Editing a nanobody against a Terrabacteria globin

The target is a globin from the Terrabacteria group: MDPVGLVYKAIGSDEPFYRLVEHFYAGVEKDPILRPLYPEDLAPGKEHLALFLIQRTGGRQTYSEQRGHPRMRQRHMPFKIGRKERDAWIKNMDAALDAVPEFAPHAQTMREFFDSFATFMINQPE

The starting nanobody is: QVQLVESGGGLVQAGGSLRLSCAASGSIDNFNLIGWYRQAPGKQRELVAAIYDFGLLGYADSVKGRFTLSRDNAKNTVYLQMNSLKPEDTAVYYCNVESRGDYWGQGTQVTVSS

The predicted pose of the binder on its target:
């Protein structure tokens, strides 16, 4: 059973996912470890992450329908994201989860997912 | 379908600056990667700078601190600001957008004289 894949149906709508992402990127904007890793305009990243999380949790497949094959990104990532950046990313996402009440019943499930996700998406040194 | 057109290349002395532009014929909001590659004579093409999905920026070690990738969403344009240029930065620079398709520009030559 994939407990992450059941979260969207339990929450029931898109709006809490957009609030989660807004809180996360508000944290990024103030975080001196993360801010340099993001462009001046955060709006595209917010939209992309919201659509990804909706899809990953069992909602609409809009993310994949717009983008195709995400697996090739890892082969083209030339810089290293270390433990410091990963930990900062997780800290900001944990704070975002705490800020959106709809995620409270799913907090453990989502935290475990984001821990694995941050490790997977943020390339670690060999 | 998106067409990409690079501009802004040219000849510059070491220590100088150039700004490359990549104009897209349509929206580039739905991407897995937007980036700049370069290929020097006799070398393989390498990724120089990219915006990854969810907004993460990456730079090759050889250009970190000297090059800045940015974009103007209203103009569907991606920029590469290249400062403190070195002869080793001499290459053809290509714009790339990976989304539903994989789109490439024709390239713009950057030549850095010593």
């Amino acid at each position: 059973m994939d407990p992450v894949g059941l979260v969207y149906k339990a929450i029931g709508s898109d709006e809490p996912f957009y609030r989660l992402v807004e809180h996360f990127y508000a944290g990024v904007e103030k975080d001196p470890i993360l801010r340099p890793l993001y462009p001046e305009d955060l709006a595209p990243g917010k939209e992309h992450l919201a659509l990804f999380l909706i899809q990953r949790t069992g909602g609409r497949q809009t993310y994949s329908e717009q983008r195709g094959h995400p697996r090739m990104r890892q082969r083209h990532m030339p810089f290293k994201i270390g433990r410091k950046e990963r930990d900062a990313w997780i800290k900001n996402m944990d704070a975002a989860l705490d800020a959106v009440p709809e995620f409270a019943p799913h907090a453990q499930t989502m935290r475990e997912f984001f821990d694995s996700f941050a490790t997977f998406m943020i390339n670690q040194p060999e | 379908q998106v067409q990409l057109v690079e501009s802004g290349g040219g000849l510059v002395q070491a220590g100088g600056s150039l700004r490359l532009s990549c104009a897209a014929s349509g929206s580039i909001d739905n991407f897995n990667l937007i980036g700049w590659y370069r290929q020097a004579p006799g070398k393989q093409r390498e990724l120089v700078a990219a915006i990854y999905d969810f907004g993460l920026l990456g730079y090759a070690d050889s250009v970190k601190g000297r090059f800045t990738l940015s974009r103007d969403n209203a103009k569907n344009t991606v920029y590469l600001q290249m400062n403190s240029l070195k002869p080793e930065d001499t290459a053809v620079y290509y714009c790339n957008v990976e989304s539903r398709g994989d789109y490439w520009g024709q390239g713009t030559q950057v030549t850095v004289s010593s």

All structures and effects on binding here are a model's computed best guesses, not measurements.

The first step is Y52->N in the binder's CDR2, where the tyrosine lies against target loop residues M77, P78 and F79. The variant is predicted to be better able to bind, and becomes the template, the design that later edits build on. The asparagine keeps only M77, but binder N32 and L33 now reach target Q74 and P78, and the binder's D53 backbone hydrogen bonds to target H48. Removing the ring may let its neighbors settle closer.

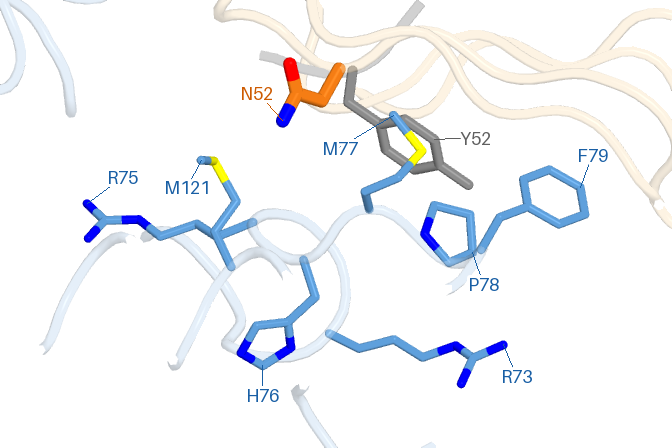
Y52->N, with the old side chain gray, the new one orange, and target residues including M77, P78 and F79 blue. Only one of the repeated predictions is pictured each time, with dashes for its possible hydrogen bonds; the discussion ignores those that don't recur across predictions.

Next is D29->Y in CDR1, where the aspartate offers only a backbone hydrogen bond to target H48. This is expected to improve binding, and joins the template. The tyrosine keeps that bond, rests against target P44, E47 and H48, and hydrogen bonds to E47. The gain could come from covering this helix, or from removing a negative charge near E47.

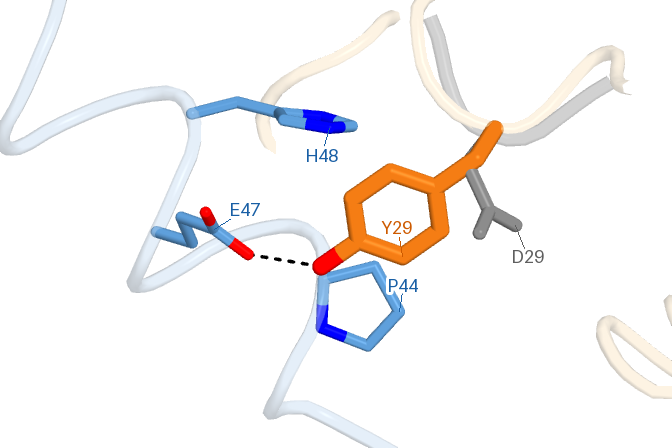
D29->Y beside target P44, E47 and H48.

Y59->K replaces a CDR2 tyrosine that only grazes target F79. Predicted binding is weaker, so the template stays. Lysine grazes F79 too, but binder A60 loses its contact there, suggesting that the ring helps position its neighbor.

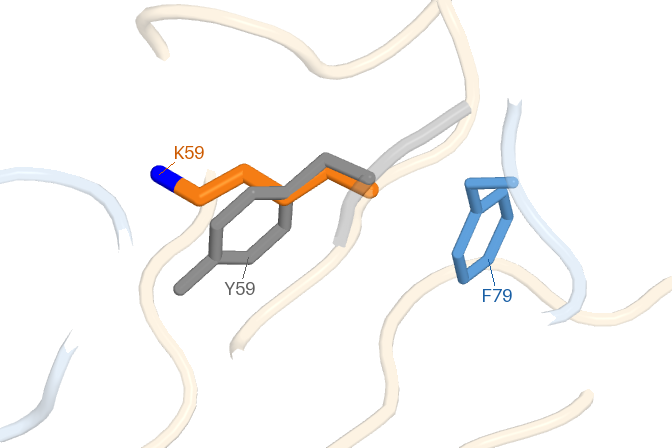
Y59->K beside target F79.

The next step combines N30->D, D53->P and R100->Q, one in each CDR. On the target, the asparagine touches Q66, the aspartate bonds to H48, Y63 and R67, and the arginine leans on R67 and hydrogen bonds to the E65 backbone. The variant is predicted to bind better, and all three edits enter the template.

Binder D30 keeps target Q66 and takes over the salt bridge to R67. The proline retains only the H48 contacts, the glutamine retains the E65 bond, and binder E98 gains packing against target R75. Plausibly proline stiffens CDR2 while the other edits suit the positive charge of target R67, but none can be credited alone.

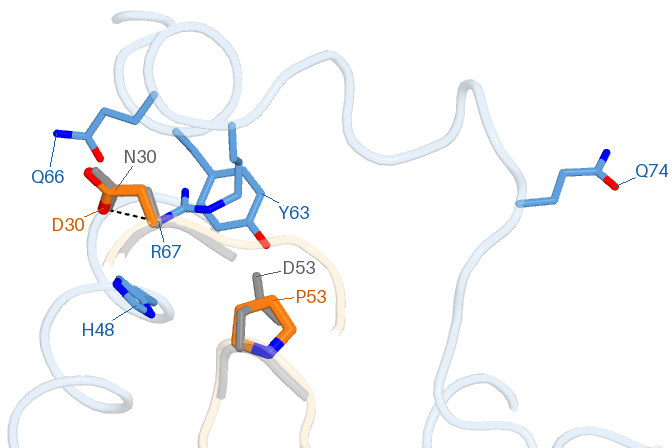
D53->P and N30->D among target H48, Y63, Q66 and R67.

Y29->R swaps out the ring lying against target P44, E47 and H48. It is expected to leave binding about as is, and the template keeps tyrosine. Arginine holds only the backbone bond to H48, so the ring's contacts appear dispensable. That fits the idea that losing aspartate's charge was part of the earlier gain.

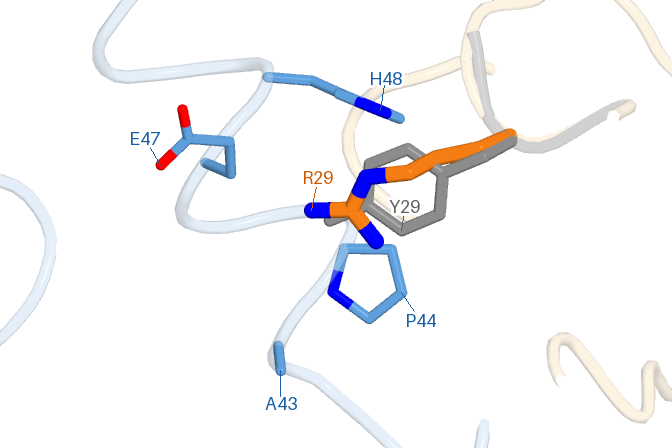
Y29->R beside target A43, P44, E47 and H48.

P53->N replaces the proline that touches target H48 and bonds to it through the backbone. Modelled binding is much weaker, and the edit is dropped. Asparagine keeps both interactions and even adds a hydrogen bond to target Y63. The contacts don't explain the loss, though proline's restraint on the backbone might.

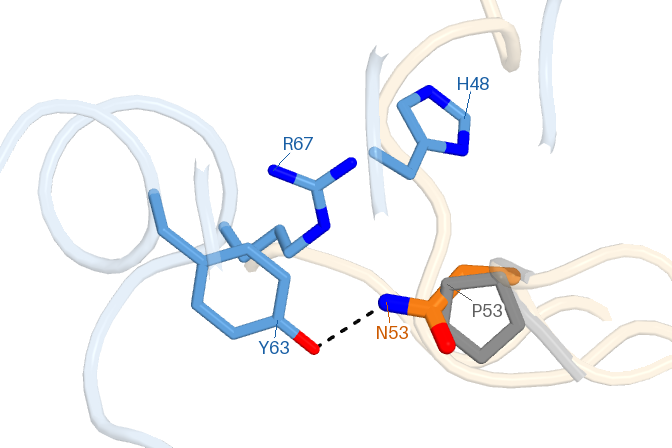
P53->N near target H48, Y63 and R67.

P53->L puts a hydrophobic side chain at the same spot by target H48. This variant is predicted to be far less able to bind, so proline stays. Leucine keeps H48 and reaches target Y63, but binder F54 loses Y63 and binder F31 loses its backbone bond to target R67. Since polar and greasy replacements both fare badly, loop shape is the likelier requirement.

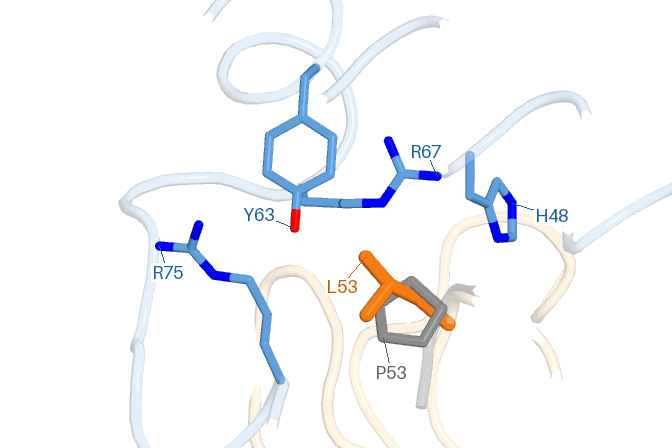
P53->L near target H48, Y63, R67 and R75.

Y29->P again removes the tyrosine from target P44, E47 and H48. It is expected to weaken binding sharply and is not kept. Proline finds no stable contact, and the salt bridges from binder D30 and D102 to target R67 and R75 disappear. With no amide hydrogen and restricted backbone angles, proline may be unable to support the bond to H48 from here.

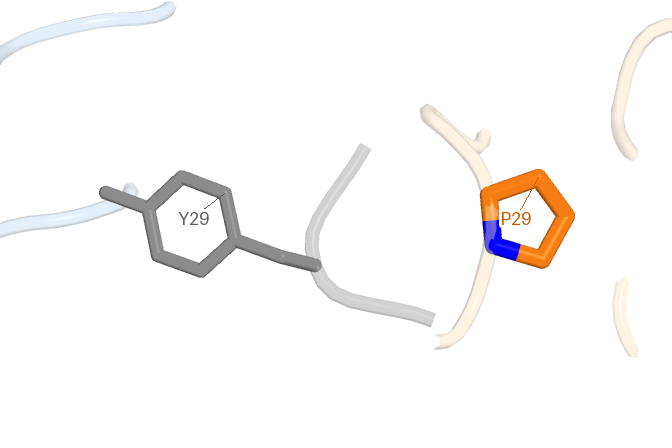
Y29->P, with the old binder laid onto the new pose and no target residue close enough to draw.

Y29->F removes just the hydroxyl from the side chain that hydrogen bonds to target E47. Computed binding is much weaker, so tyrosine remains. Phenylalanine has no lasting contact, even through its backbone, and binder D30 shifts from target Q66 and R67 to H48. Arginine managed without the E47 bond, so the trouble is probably a displaced CDR1 more than that one missing bond.

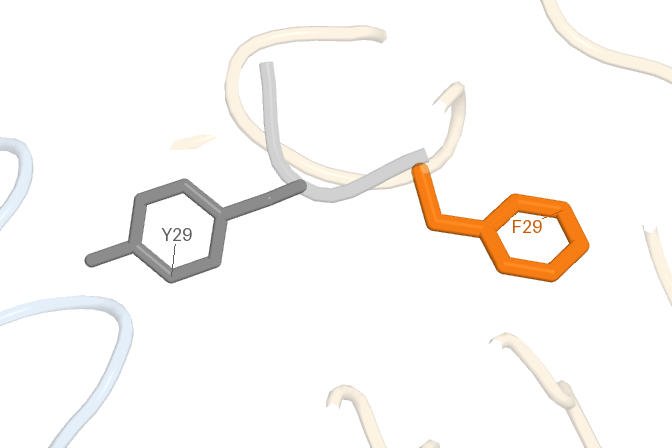
Y29->F, with the old binder overlaid on the new pose and no target residue within drawing range.

N96->Y enlarges a CDR3 residue that only brushes target R75. The variant is predicted to be about as able to bind, and the template is unchanged. The ring also just brushes R75, so the added bulk seems to find nothing useful.

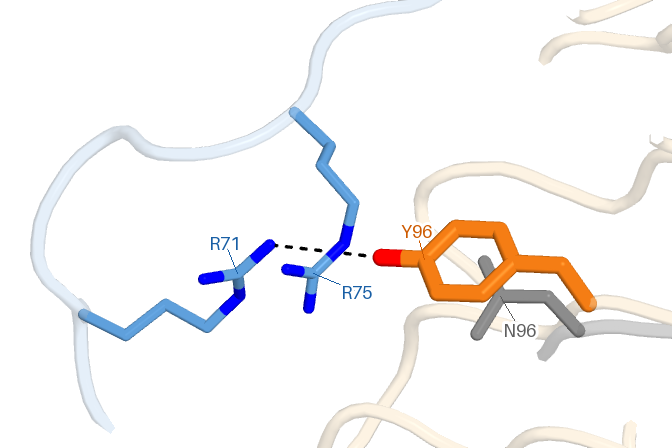
N96->Y near target R71 and R75.

D30->N, N52->Y and P53->N come together. On the target, the aspartate touches Q66 and pairs with R67, the asparagine skims M77 and M121, and the proline holds H48. The set is expected to weaken binding greatly and is discarded. Binder N30 trades the salt bridge for a hydrogen bond, Y52 meets target M77 and F79, and binder N53 leaves H48. Both CDR2 edits go in directions already disfavored, though their shares can't be separated here.

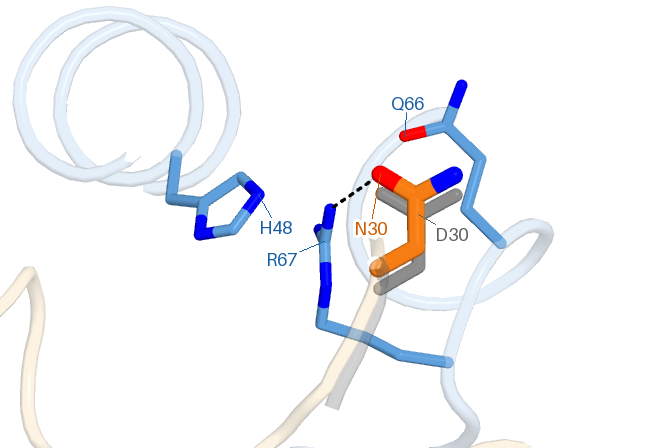
D30->N beside target H48, Q66 and R67.

N52->S shortens the residue skimming target M77 and M121. Predicted binding is far weaker, so asparagine stays. The model cannot place this binder reliably, leaving no contacts to interpret. Apparently the first step's benefit was not simply a matter of smaller being better.

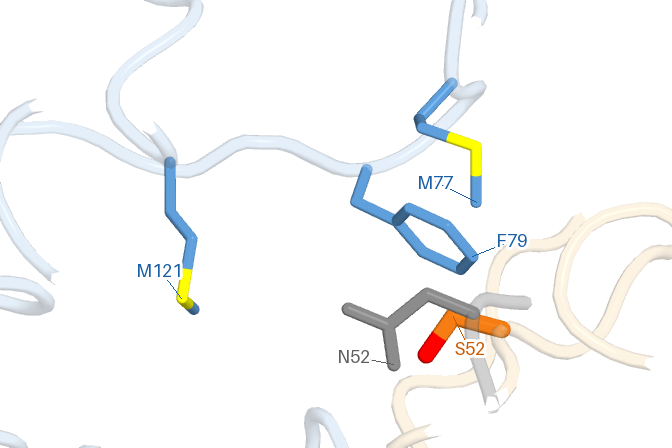
N52->S with target M77, F79 and M121.

Y59->L revisits the tyrosine at the edge of target F79. The variant is predicted to be less able to bind and is set aside. Leucine is just as marginal there, while binder E98 and D102 each lose an interaction with target R75. As with lysine, the tyrosine's value looks indirect.

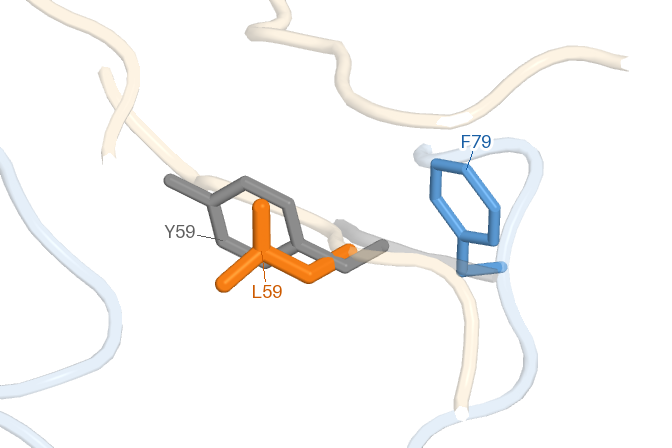
Y59->L beside target F79.

G58->D adds a side chain where CDR2 passes lightly over target M77 and F79. It is expected to weaken binding severely, and glycine is retained. No trustworthy pose emerges, so it is only a guess that a carboxylate fits poorly by these hydrophobic residues.

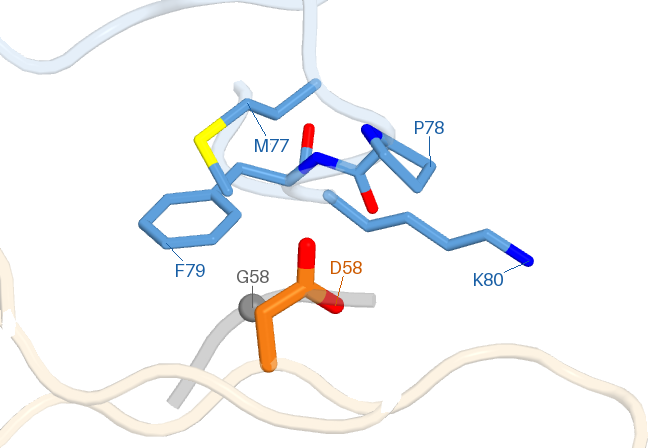
G58->D with target M77, P78, F79 and K80.

E98->R reverses the charge of a CDR3 residue that lies against target R73 and R75 and salt bridges to the latter. Modelled binding is much weaker, and the template stands. The arginine has no steady partner, and binder Y29 also slips off target P44 and E47. Repulsion from the target's arginines is the natural reading.

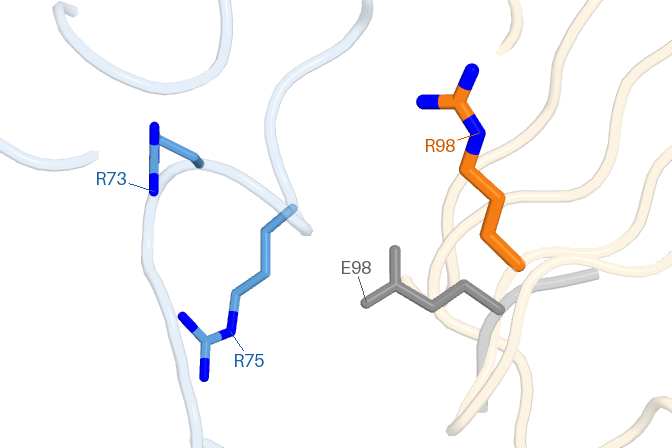
E98->R beside target R73 and R75.

N52->R puts a long, charged side chain where asparagine hardly reaches target M77 and M121. The variant is predicted to bind far less well and is dropped. Arginine contacts target M77, F79 and Q124, but CDR1 loses interactions with target H48, Q66 and R67. The local gain seems to push the binder out of position.

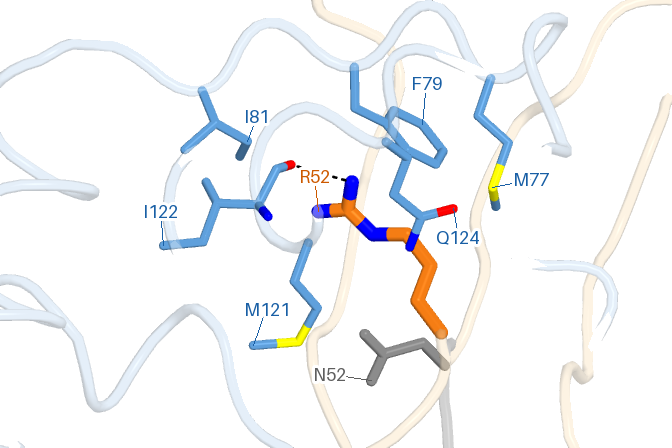
N52->R among target M77, F79, M121 and Q124.

Y29->D, P53->E and Q100->G change the tyrosine on target P44, E47 and H48, the proline on H48, and the glutamine bonded to target E65. Together they are expected to weaken binding greatly, and none is kept. Binder D29 has only its backbone bond, and G100 loses E65. Binder E53 bonds to target Y63 and R67, while binder D30 loses its R67 salt bridge. The acids may compete, but no single edit can be blamed.

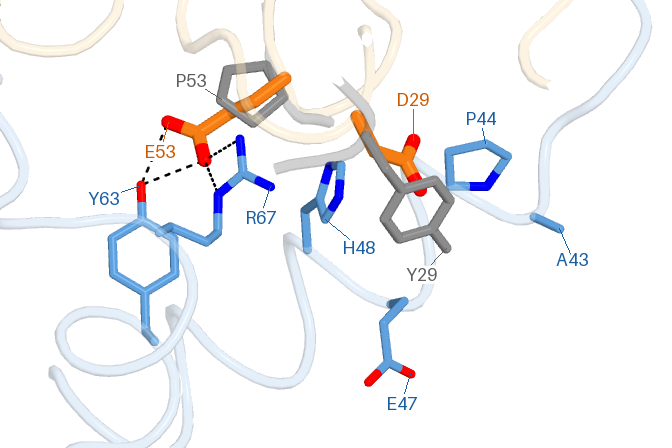
P53->E and Y29->D near target P44, E47, H48, Y63 and R67.

L56->E replaces a CDR2 leucine nestled against target L37, Y38 and I81. Computed binding is much weaker, so leucine stays. Glutamate hydrogen bonds to target Y38 and W89 but gives up L37 and I81. Those bonds probably cannot repay the cost of stripping water from a charge in a hydrophobic patch.

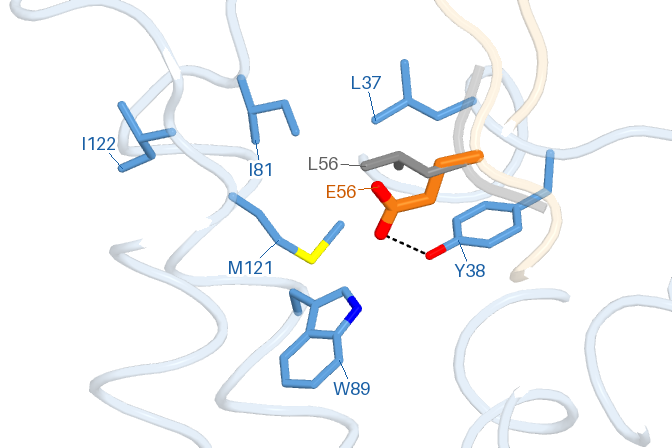
L56->E among target L37, Y38, I81 and W89.

The best design carries D29->Y, N30->D, Y52->N, D53->P and R100->Q. Its interface is confidently modelled, and it is predicted to bind far better than the start.

Its sequence is: QVQLVESGGGLVQAGGSLRLSCAASGSIYDFNLIGWYRQAPGKQRELVAAINPFGLLGYADSVKGRFTLSRDNAKNTVYLQMNSLKPEDTAVYYCNVESQGDYWGQGTQVTVSS

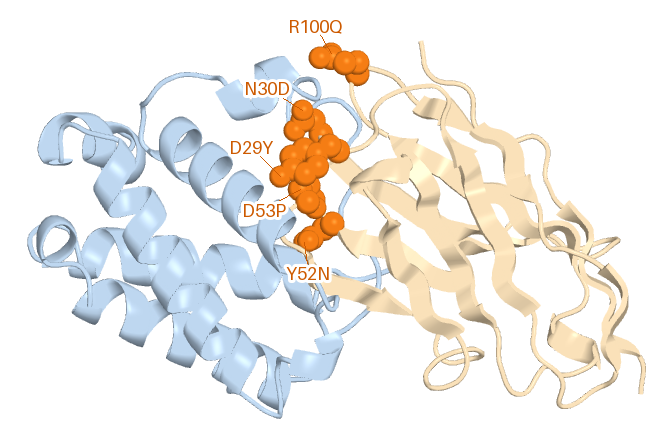
The final complex, with the target pale blue, the binder pale orange, and side chains that differ from the start as orange spheres.

For this target, the predictions favor a hydrophobic CDR2 with a well-defined shape. Binder F54, never edited, sits among target H48, L49, F52, Y63 and F117, while binder L56 and L57 cover target L37 and Y38. Around them, the binder does best with asparagine at 52, proline at 53, glycine at 58 and tyrosine at 59, despite their modest direct contact.

They also favor acids facing the target's arginines, with binder D30 at target R67 and binder E98 and D102 at target R75, alongside a neutral glutamine at binder position 100. Binder position 29 takes tyrosine or arginine, both of which preserve the backbone bond to target H48. Avoid proline or phenylalanine there, acids at 56 or 58, and a positive charge at 98, and be wary of any new contact that comes at the cost of the other loops' grip.